A nanobody against an actinomycete DUF2071 protein

The target was a DUF2071 domain-containing protein from Actinomycetes: MDHSRVAPALTGRIVAAQEWRNVAFVHWRVDPAVVAPLLPPGIAPDVEGGSSWVGLIAFELGDARIGPFPPLHRLGSFTEVNVRLYGVDRDGRRGVVFRSLEASSLPAVLAARALFSLPYVWARTAQRPHADGWEYASRRVAVPSASGARFRLAVDVDSDTTVDDELSRFLTARWGLYQSRFGRTRWLPNTHEPWILHPARVTGLYDELCAAAGLPGVSDRPPDSVLFSPGVTASFARGGIVRRS

The starting binder was a nanobody, numbered here sequentially along its chain: QVQLQESGGGLVQAGGSLRLSCAASGNTGSMIGAGWYRQAPGKERELVASINWDGITKYADSVKGRFTISRDNAKNTVYLQMNSLKPEDTAVYYCAARFWELTGDGLFDSDTYDYWGQGTQVTVSS

The two are predicted to dock like this:
Amino acid sequence: MDHSRVAPALTGRIVAAQEWRNVAFVHWRVDPAVVAPLLPPGIAPDVEGGSSWVGLIAFELGDARIGPFPPLHRLGSFTEVNVRLYGVDRDGRRGVVFRSLEASSLPAVLAARALFSLPYVWARTAQRPHADGWEYASRRVAVPSASGARFRLAVDVDSDTTVDDELSRFLTARWGLYQSRFGRTRWLPNTHEPWILHPARVTGLYDELCAAAGLPGVSDRPPDSVLFSPGVTASFARGGIVRRS
Amino acid sequence: QVQLQESGGGLVQAGGSLRLSCAASGNTGSMIGAGWYRQAPGKERELVASINWDGITKYADSVKGRFTISRDNAKNTVYLQMNSLKPEDTAVYYCAARFWELTGDGLFDSDTYDYWGQGTQVTVSS
């Protein structure tokens, strides 16, 4: 239950780094039983306040680096929208499970899928300033075997107020992600400076991504938590296999 | 194009109740805001109640505690529950809504449009 705003020290080799800017965190409560079948082997639903949670996170990803190679520049910068779940493993680590991540850079999509087994989907994406906040949008590139799922979000931010409570830490202070390939689950630890979080309001949402991720109807009601951060600089380190029972 | 259709108006005695509905049809995207307005003969159109996408509501002082606006985002429908009606509530009631129309090819190309219904008469007899 207790989540630290401060990341633990990374102990593995750094394998990726990127900037996350103008981050909208939009979350809904869900029954943990709905989440459980969507999690990889060895991972149970993480719970706060009697519920598990579904996140729609939209932001600018910038200055991506993979391994020892130089920054990707424009190919490593794009608006991302992801659908994510929250899991806990038998060792008590509490991380993110991505259902989908929308990205406009095809090289980034292919690299993330090949190297990290992350479910990136090639999509047109963009963001723009709007009133006291931001708008974000995506549209998957339609191919014969895949839908052209769409997303549009507008948020207004109360930048005069900050948030630091147990729920905000549960939803945002996540120091690794789980990824799965061929029935094996791996932990990929990450670090960044503590979030600066502000309250926010969703002023418009059109979402087909949750349904495409196996969570129909979740985003058809007002979200239970809306937060915004100007951003952080994140690093990812090599992790290991999650022990199964 | 989006079309708004009001229903539920009519004649009611003072102290009674009516429920107005406003259903959107056509090439709808997302209804990002909606409201009910009314116009009595010889008077200016006034806001009665509004509701944002996130469910935050506003009411005219004259109807607070008596009227309730609500919406069903999945059905693109807005409701106005009117209780404890008074003769001064007699007016034509108009639904208005603002939509994101997502039928274009671009991510933000669709404009935000305001649409109005044709109105439904509410008459409260003393």
């Amino acid at each position: 239950m207790d989540h630290s705003r401060v990341a633990p020290a990374l102990t593995g080799r750094i394998v990726a780094a990127q900037e996350w800017r103008n981050v909208a965190f939009v979350h809904w409560r869900v029954d943990p039983a709905v989440v459980a079948p969507l999690l990889p082997p060895g991972i149970a639903p993480d719970v706060e306040g009697g519920s598990s949670w579904v996140g729609l996170i939209a932001f600018e990803l910038g200055d991506a680096r993979i391994g020892p190679f130089p920054p990707l520049h424009r190919l490593g910068s794009f608006t991302e929208v992801n659908v994510r779940l929250y899991g806990v493993d038998r060792d008590g680590r509490r991380g993110v499970v991505f259902r989908s991540l929308e990205a406009s850079s095809l090289p980034a999509v292919l690299a993330a899928r090949a190297l990290f087994s992350l479910p990136y989907v090639w999509a047109r994406t963009a963001q723009r300033p709007h009133a006291d906040g931001w708008e974000y949008a995506s549209r998957r590139v339609a191919v014969p075997s895949a839908s052209g799922a769409r997303f549009r979000l507008a948020v207004d931010v109360d930048s005069d107020t900050t948030v630091d409570d147990e729920l905000s830490r549960f939803l945002t202070a996540r120091w690794g992600l789980y990824q799965s390939r061929f029935g094996r689950t791996r932990w990929l630890p990450n670090t960044h400076e503590p979030w600066i979080l502000h309250p926010a309001r969703v002023t418009g949402l059109y979402d087909e991504l949750c349904a495409a991720a196996g969570l129909p109807g979740v985003s058809d009601r007002p979200p239970d938590s809306v937060l915004f951060s100007p951003g952080v600089t994140a690093s990812f380190a090599r992790g290991g296999i999650v022990r199964r029972s | 194009q989006v079309q708004l259709q009001e229903s539920g108006g009519g004649l009611v005695q003072a102290g009674g109740s009516l429920r107005l509905s406003c259903a959107a049809s056509g090439n709808t995207g997302s209804m990002i805001g909606a409201g009910w307005y009314r116009q009595a003969p010889g008077k200016e159109r006034e806001l009665v109640a509004s509701i944002n996408w996130d469910g935050i509501t506003k009411y005219a002082d004259s109807v607070k505690g008596r009227f309730t606006i609500s919406r069903d985002n999945a059905k693109n429908t807005v409701y106005l529950q009117m209780n404890s009606l008074k003769p001064e509530d007699t007016a034509v009631y108009y639904c208005a809504a603002r939509f994101w129309e997502l039928t274009g090819d671009g991510l933000f190309d669709s404009d935000t449009y305001d649409y109005w219904g044709q109105g439904t008469q509410v008459t409260v007899s003393s």

The site comprised target strand segments 124–128, 135–139, 150–154 and 201–206, and loop residues 220–223. All structures and binding outcomes came from computation, and none was measured. Each mutant was made from the baseline, the best design up to that point, and compared with it.

The first mutant had isoleucine in place of Phe108, a CDR3 residue that lay against target residues 126–128, 135–137 and Arg152. In this variant, predicted recognition of the target was far poorer. No reliable pose emerged, but a small branched side chain probably could not cover this broad patch.

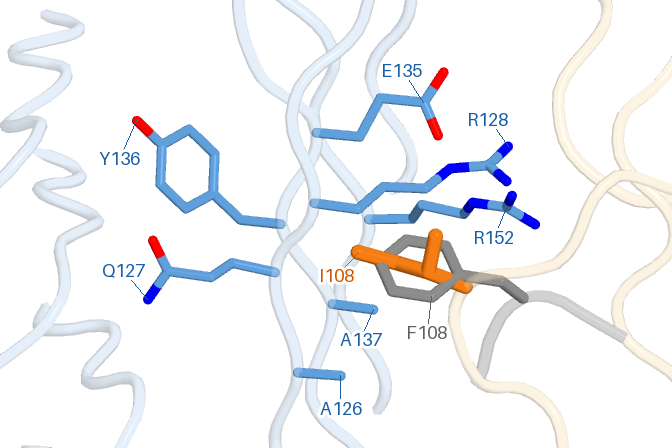
Isoleucine (orange) in place of Phe108 (gray), with target residues including Arg128, Tyr136 and Arg152 in blue. Here and below, any dashes link polar atoms that lie close in one sampled model; the text counts only contacts that most of the models share.

Next came phenylalanine in place of CDR3's Leu102, which touched target Tyr206 and hydrogen-bonded through its backbone to Arg150. The bottom line was essentially unchanged predicted binding. The ring lost that bond but rested against Arg150, Arg152 and Tyr206, apparently an even trade.

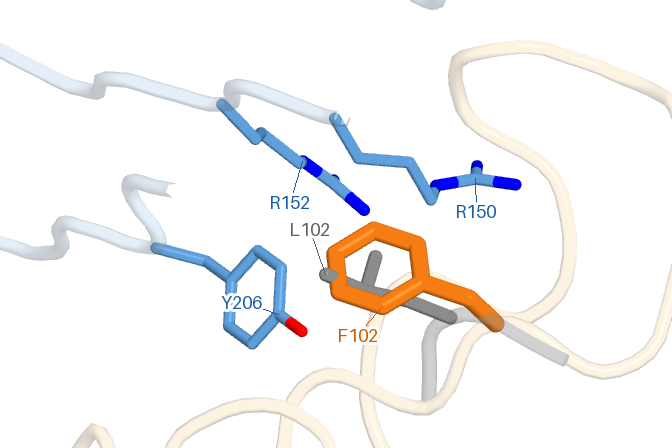
Phenylalanine in place of Leu102, with target Arg150, Arg152 and Tyr206.

One mutant combined threonine in place of Asn52, a CDR2 residue that grazed target Arg201, with tryptophan in place of Phe108 on its broad patch. Computed affinity increased, and this became the baseline. Thr52 still only grazed Arg201, Trp108 covered the same patch except Arg152, and binder Asp105 gained a backbone hydrogen bond to target Arg139. Neither swap could be credited from this comparison alone.

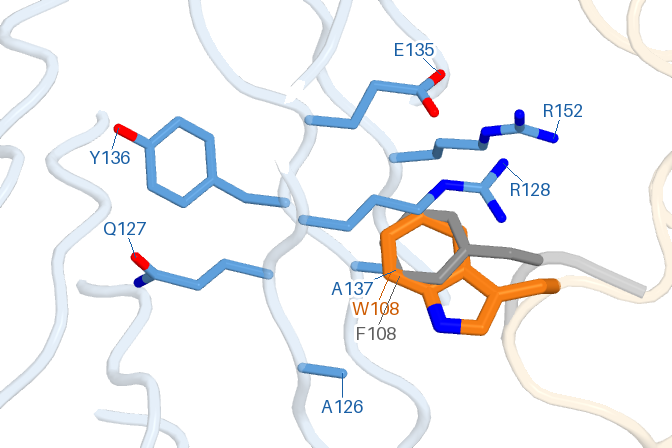
Tryptophan in place of Phe108, with target residues 126–128, 135–137 and Arg152.

Isoleucine was tried in place of CDR3's Leu107, which sat on target residues 124–126, Ala137 and Ser138. Following this swap, the binder was expected to bind about as strongly as before. Isoleucine kept those contacts and reached Arg139, suggesting that either aliphatic shape fitted. Leucine stayed.

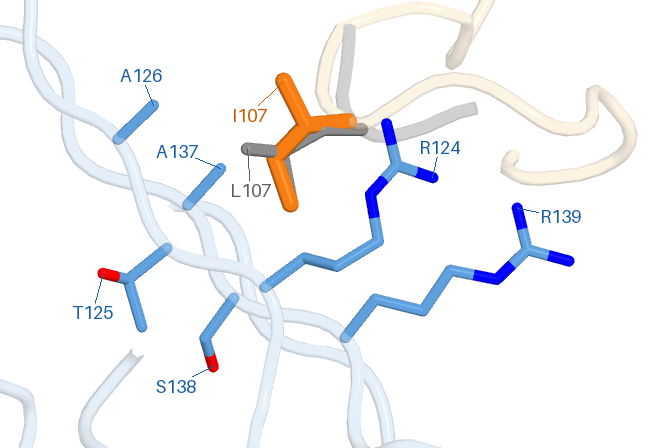
Isoleucine in place of Leu107, with target residues 124–126 and 137–139.

Another mutant carried isoleucine in place of CDR3's Gly106, whose backbone hydrogen-bonded to target Arg150. Modelled recognition was much poorer. Ile106 merely brushed Arg124, and backbone bonds were lost from position 106 and Gly104 to target Arg150, and from Asp105 to target Arg139. Branching so near the backbone may have distorted the loop.

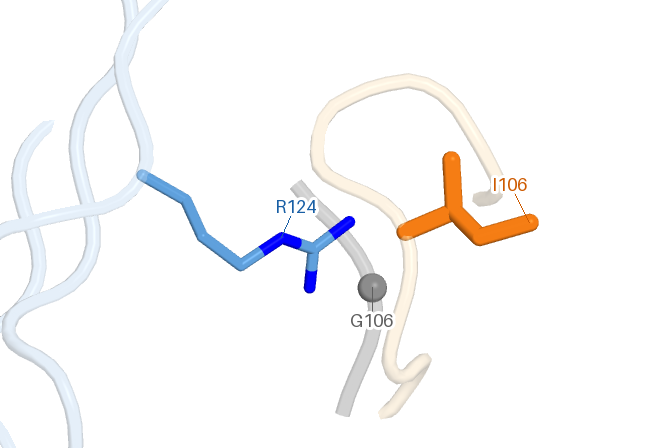
Isoleucine in place of Gly106, with target Arg124.

In CDR2, tyrosine was put in place of Asp54, which formed a salt bridge with target Arg201. The net result was far weaker predicted binding. Tyr54 lay on target Val202 and Thr203, and CDR3 gained contacts with Arg152, but binder Ser30 lost target Leu205 and Tyr206, and Trp53 lost Gly204. The new packing apparently could not replace the charge pair.

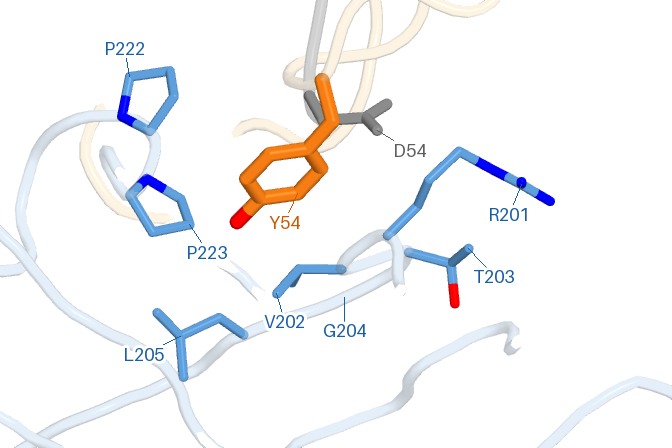
Tyrosine in place of Asp54, with target residues 201–205, Pro222 and Pro223.

A double mutant had phenylalanine in place of CDR2's Trp53 and serine in place of CDR3's Trp100. Both tryptophans touched target Gly204 and Leu205; Trp53 also met Val202, Pro222 and Pro223, and Trp100 met residues 152–154. Computed affinity fell sharply, and the complex could not be modelled with confidence. Lost nonpolar surface was a plausible cause, though the swaps could not be separated.

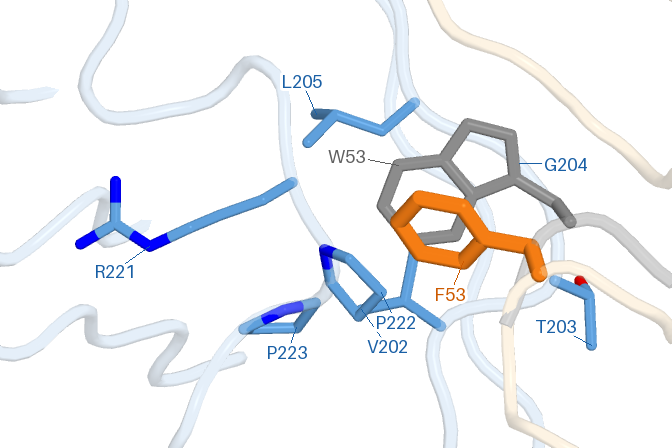
Phenylalanine in place of Trp53, with target Val202, residues 203–205 and residues 221–223.

Phenylalanine was then restored in place of Trp108, which covered target residues 126–128 and 135–137. Following this swap, predicted binding was about as strong as before, and Trp108 stayed. Phe108 regained Arg152, while binder Asp105 lost its bond to target Arg139. Either ring evidently served, hinting that Thr52 contributed to the earlier gain, although its contacts did not show how.

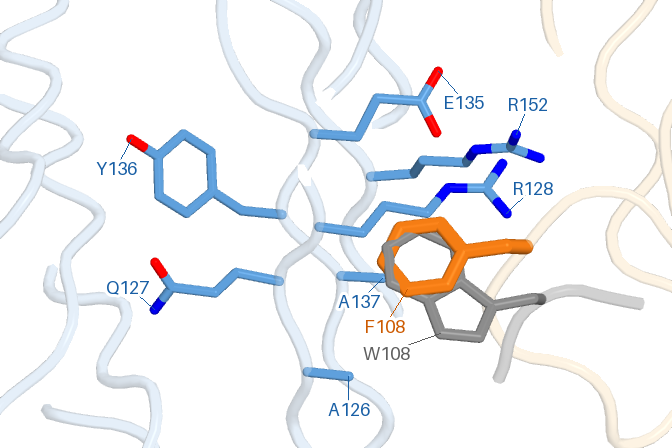
Phenylalanine in place of Trp108, with target residues 126–128, 135–137 and Arg152.

Glutamine was tested in place of Leu102, which in this baseline leaned on target Arg150 and Tyr206 and made a backbone bond to Arg150. In the glutamine variant, predicted recognition was far poorer. Gln102 touched both residues and hydrogen-bonded to Arg150, but the binder lost contacts elsewhere with target Tyr206, Gly204 and Arg139. Since phenylalanine had been tolerated, the position seemed to need a nonpolar side chain.

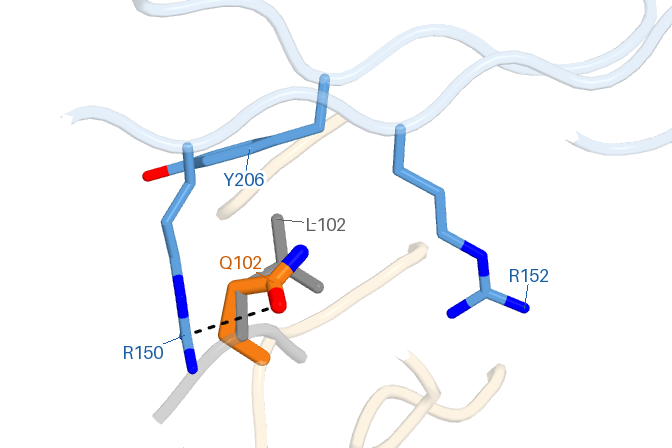
Glutamine in place of Leu102, with target Arg150, Arg152 and Tyr206.

Serine in place of Gly29, a CDR1 residue that skimmed target Tyr206, was paired with phenylalanine in place of Asp54, the partner of target Arg201. The upshot was much weaker predicted binding, with no trustworthy pose. Losing the salt bridge fitted the tyrosine result, but Ser29 could have contributed too.

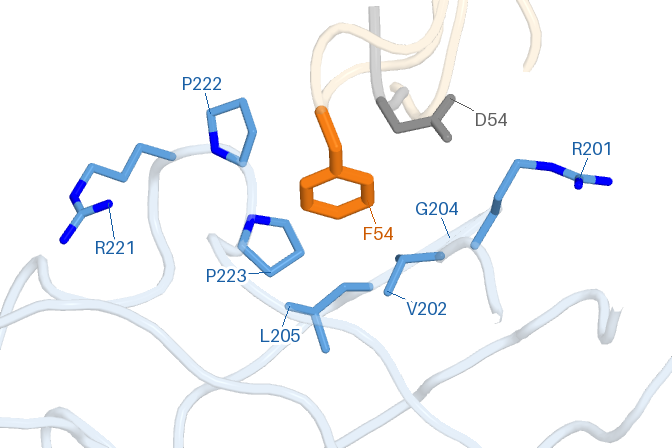
Phenylalanine in place of Asp54, with target residues including Arg201, Val202 and Leu205.

Asparagine was introduced in place of Gly106, whose backbone bonded to target Arg150. Computed affinity roughly matched the baseline, which kept glycine. Asn106 preserved that bond, although binder Asp105 lost its bond to target Arg139. Asparagine readily adopts backbone angles typical of glycine and isoleucine does not, which could explain their different outcomes.

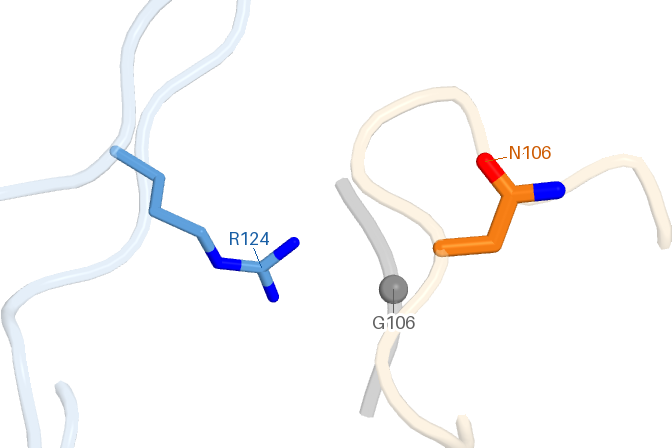
Asparagine in place of Gly106, with target Arg124.

In CDR1, leucine was put in place of Ile32, which rested on target Gly204. Following this swap, the binder was predicted to bind more strongly, and the mutant became the baseline. Leu32 only lightly touched target Thr203 and Gly204, while binder Trp53 gained Thr203 and Gly106 lost its bond to Arg150. The benefit may have been indirect, through better seating of Trp53.

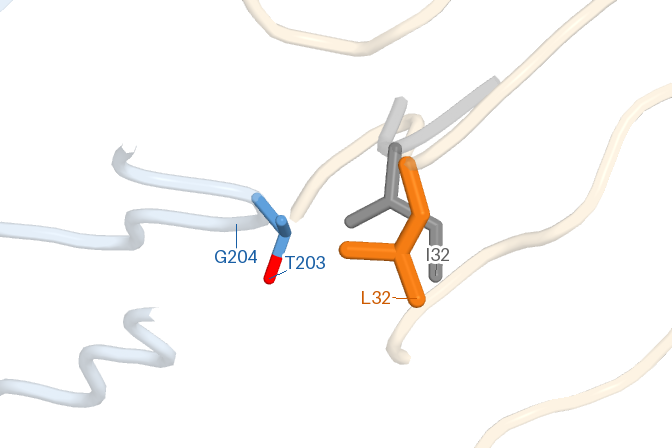
Leucine in place of Ile32, with target Thr203 and Gly204.

Leucine in place of Trp100, which spanned target residues 152–154, Gly204 and Leu205, came together with tyrosine in place of Leu102, which touched target Arg150 and Tyr206. Modelled recognition was much poorer. Tyr102 kept both contacts, but Leu100 reached only Arg152 and Tyr206. Binder Trp53 lost target Thr203 and Gly204, and framework Ala74 lost target Asp220. Suspicion fell on position 100, without proof.

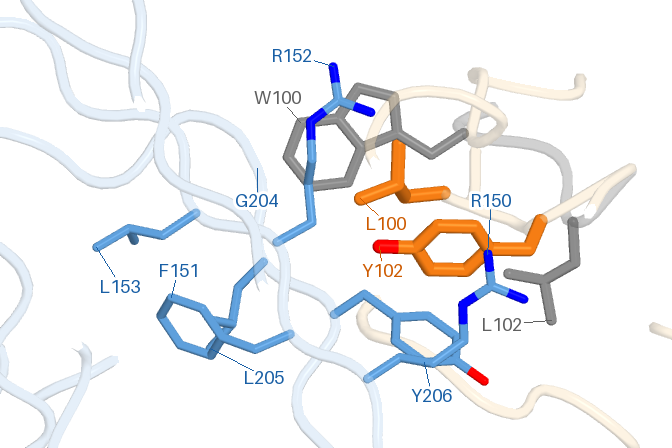
Leucine in place of Trp100 and tyrosine in place of Leu102, with target residues 150–153 and 204–206.

Phenylalanine in place of Trp100 was a single swap at that same strand-spanning position. The bottom line was far weaker predicted binding. Like leucine, Phe100 touched only target Arg152 and Tyr206. Despite some new contacts elsewhere, binder Trp53 lost target Gly204 and Leu205, and Ile56 lost Arg201. Tryptophan's larger double ring seemed necessary to bridge the strands.

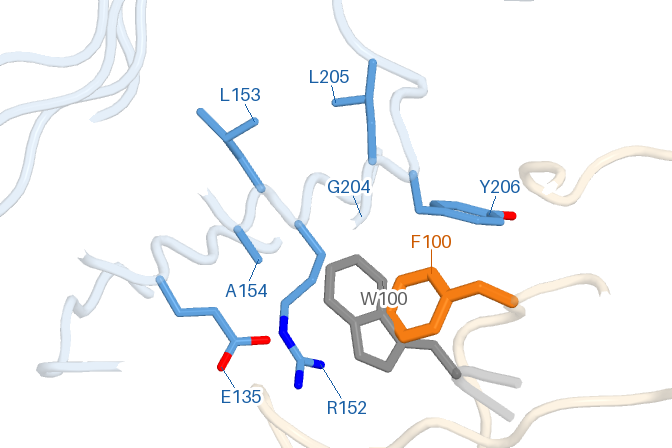
Phenylalanine in place of Trp100, with target residues including Arg152, Leu205 and Tyr206.

Tyrosine in place of Thr52, at the edge of target Arg201, was combined with phenylalanine in place of Trp108, on target residues 126–128, 135–137 and Arg152. Computed affinity dropped steeply. Both positions kept their contacts and binder Asn73 gained a bond to the backbone of target Asp220, but Trp53 lost Thr203 and Gly204, and Ala74 lost Asp220. Phe108 had been tolerated in an earlier baseline, so crowding of CDR2 by Tyr52 was the likelier cause.

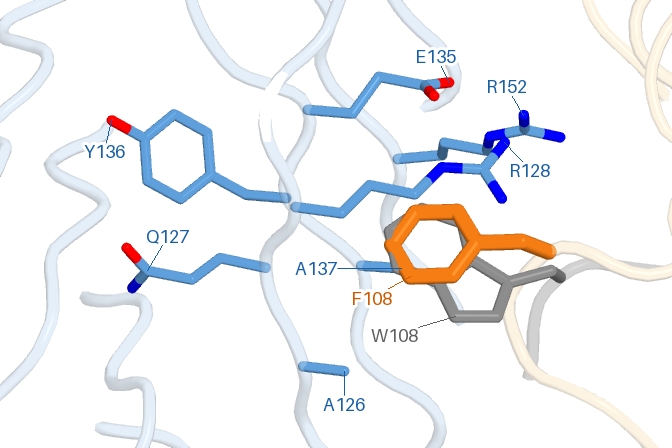
Phenylalanine in place of Trp108, with target residues 126–128, 135–137 and Arg152.

The best design carried Leu32, Thr52 and Trp108. Its predicted binding was far better than that of the starting nanobody, with moderate confidence in the modelled interface. Its sequence was: QVQLQESGGGLVQAGGSLRLSCAASGNTGSMLGAGWYRQAPGKERELVASITWDGITKYADSVKGRFTISRDNAKNTVYLQMNSLKPEDTAVYYCAARFWELTGDGLWDSDTYDYWGQGTQVTVSS

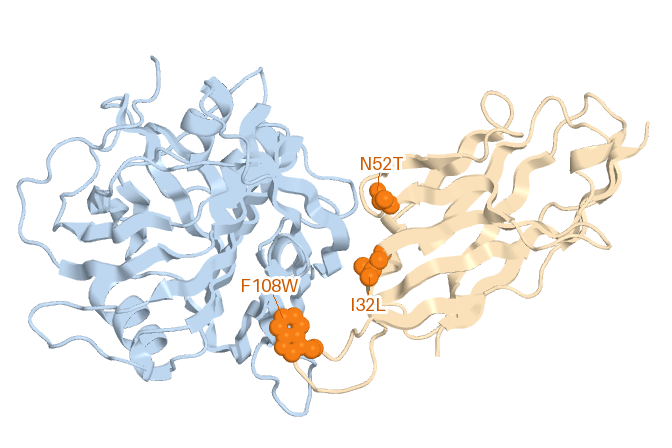
The final complex, with the target pale blue, the binder pale orange and side chains differing from the start as orange spheres.

The predictions favored a binder that laid large rings across the target's strands: tryptophan at 100 over target residues 152–154 and 204–205, and tryptophan or phenylalanine at 108 over 126–128 and 135–137. Trp53 covered target residues 202–205 and the loop prolines, though it was never swapped alone. Around these, they favored aspartate at binder position 54 opposite target Arg201, leucine or phenylalanine at 102, leucine or isoleucine at 107, and glycine or asparagine at 106, where the CDR3 backbone ran among target arginines. At the margins, they favored leucine at 32 and probably threonine at 52. They disfavored smaller residues at 100, isoleucine at 106 or 108, glutamine at 102, an aromatic ring at 54 and, less certainly, tyrosine at 52.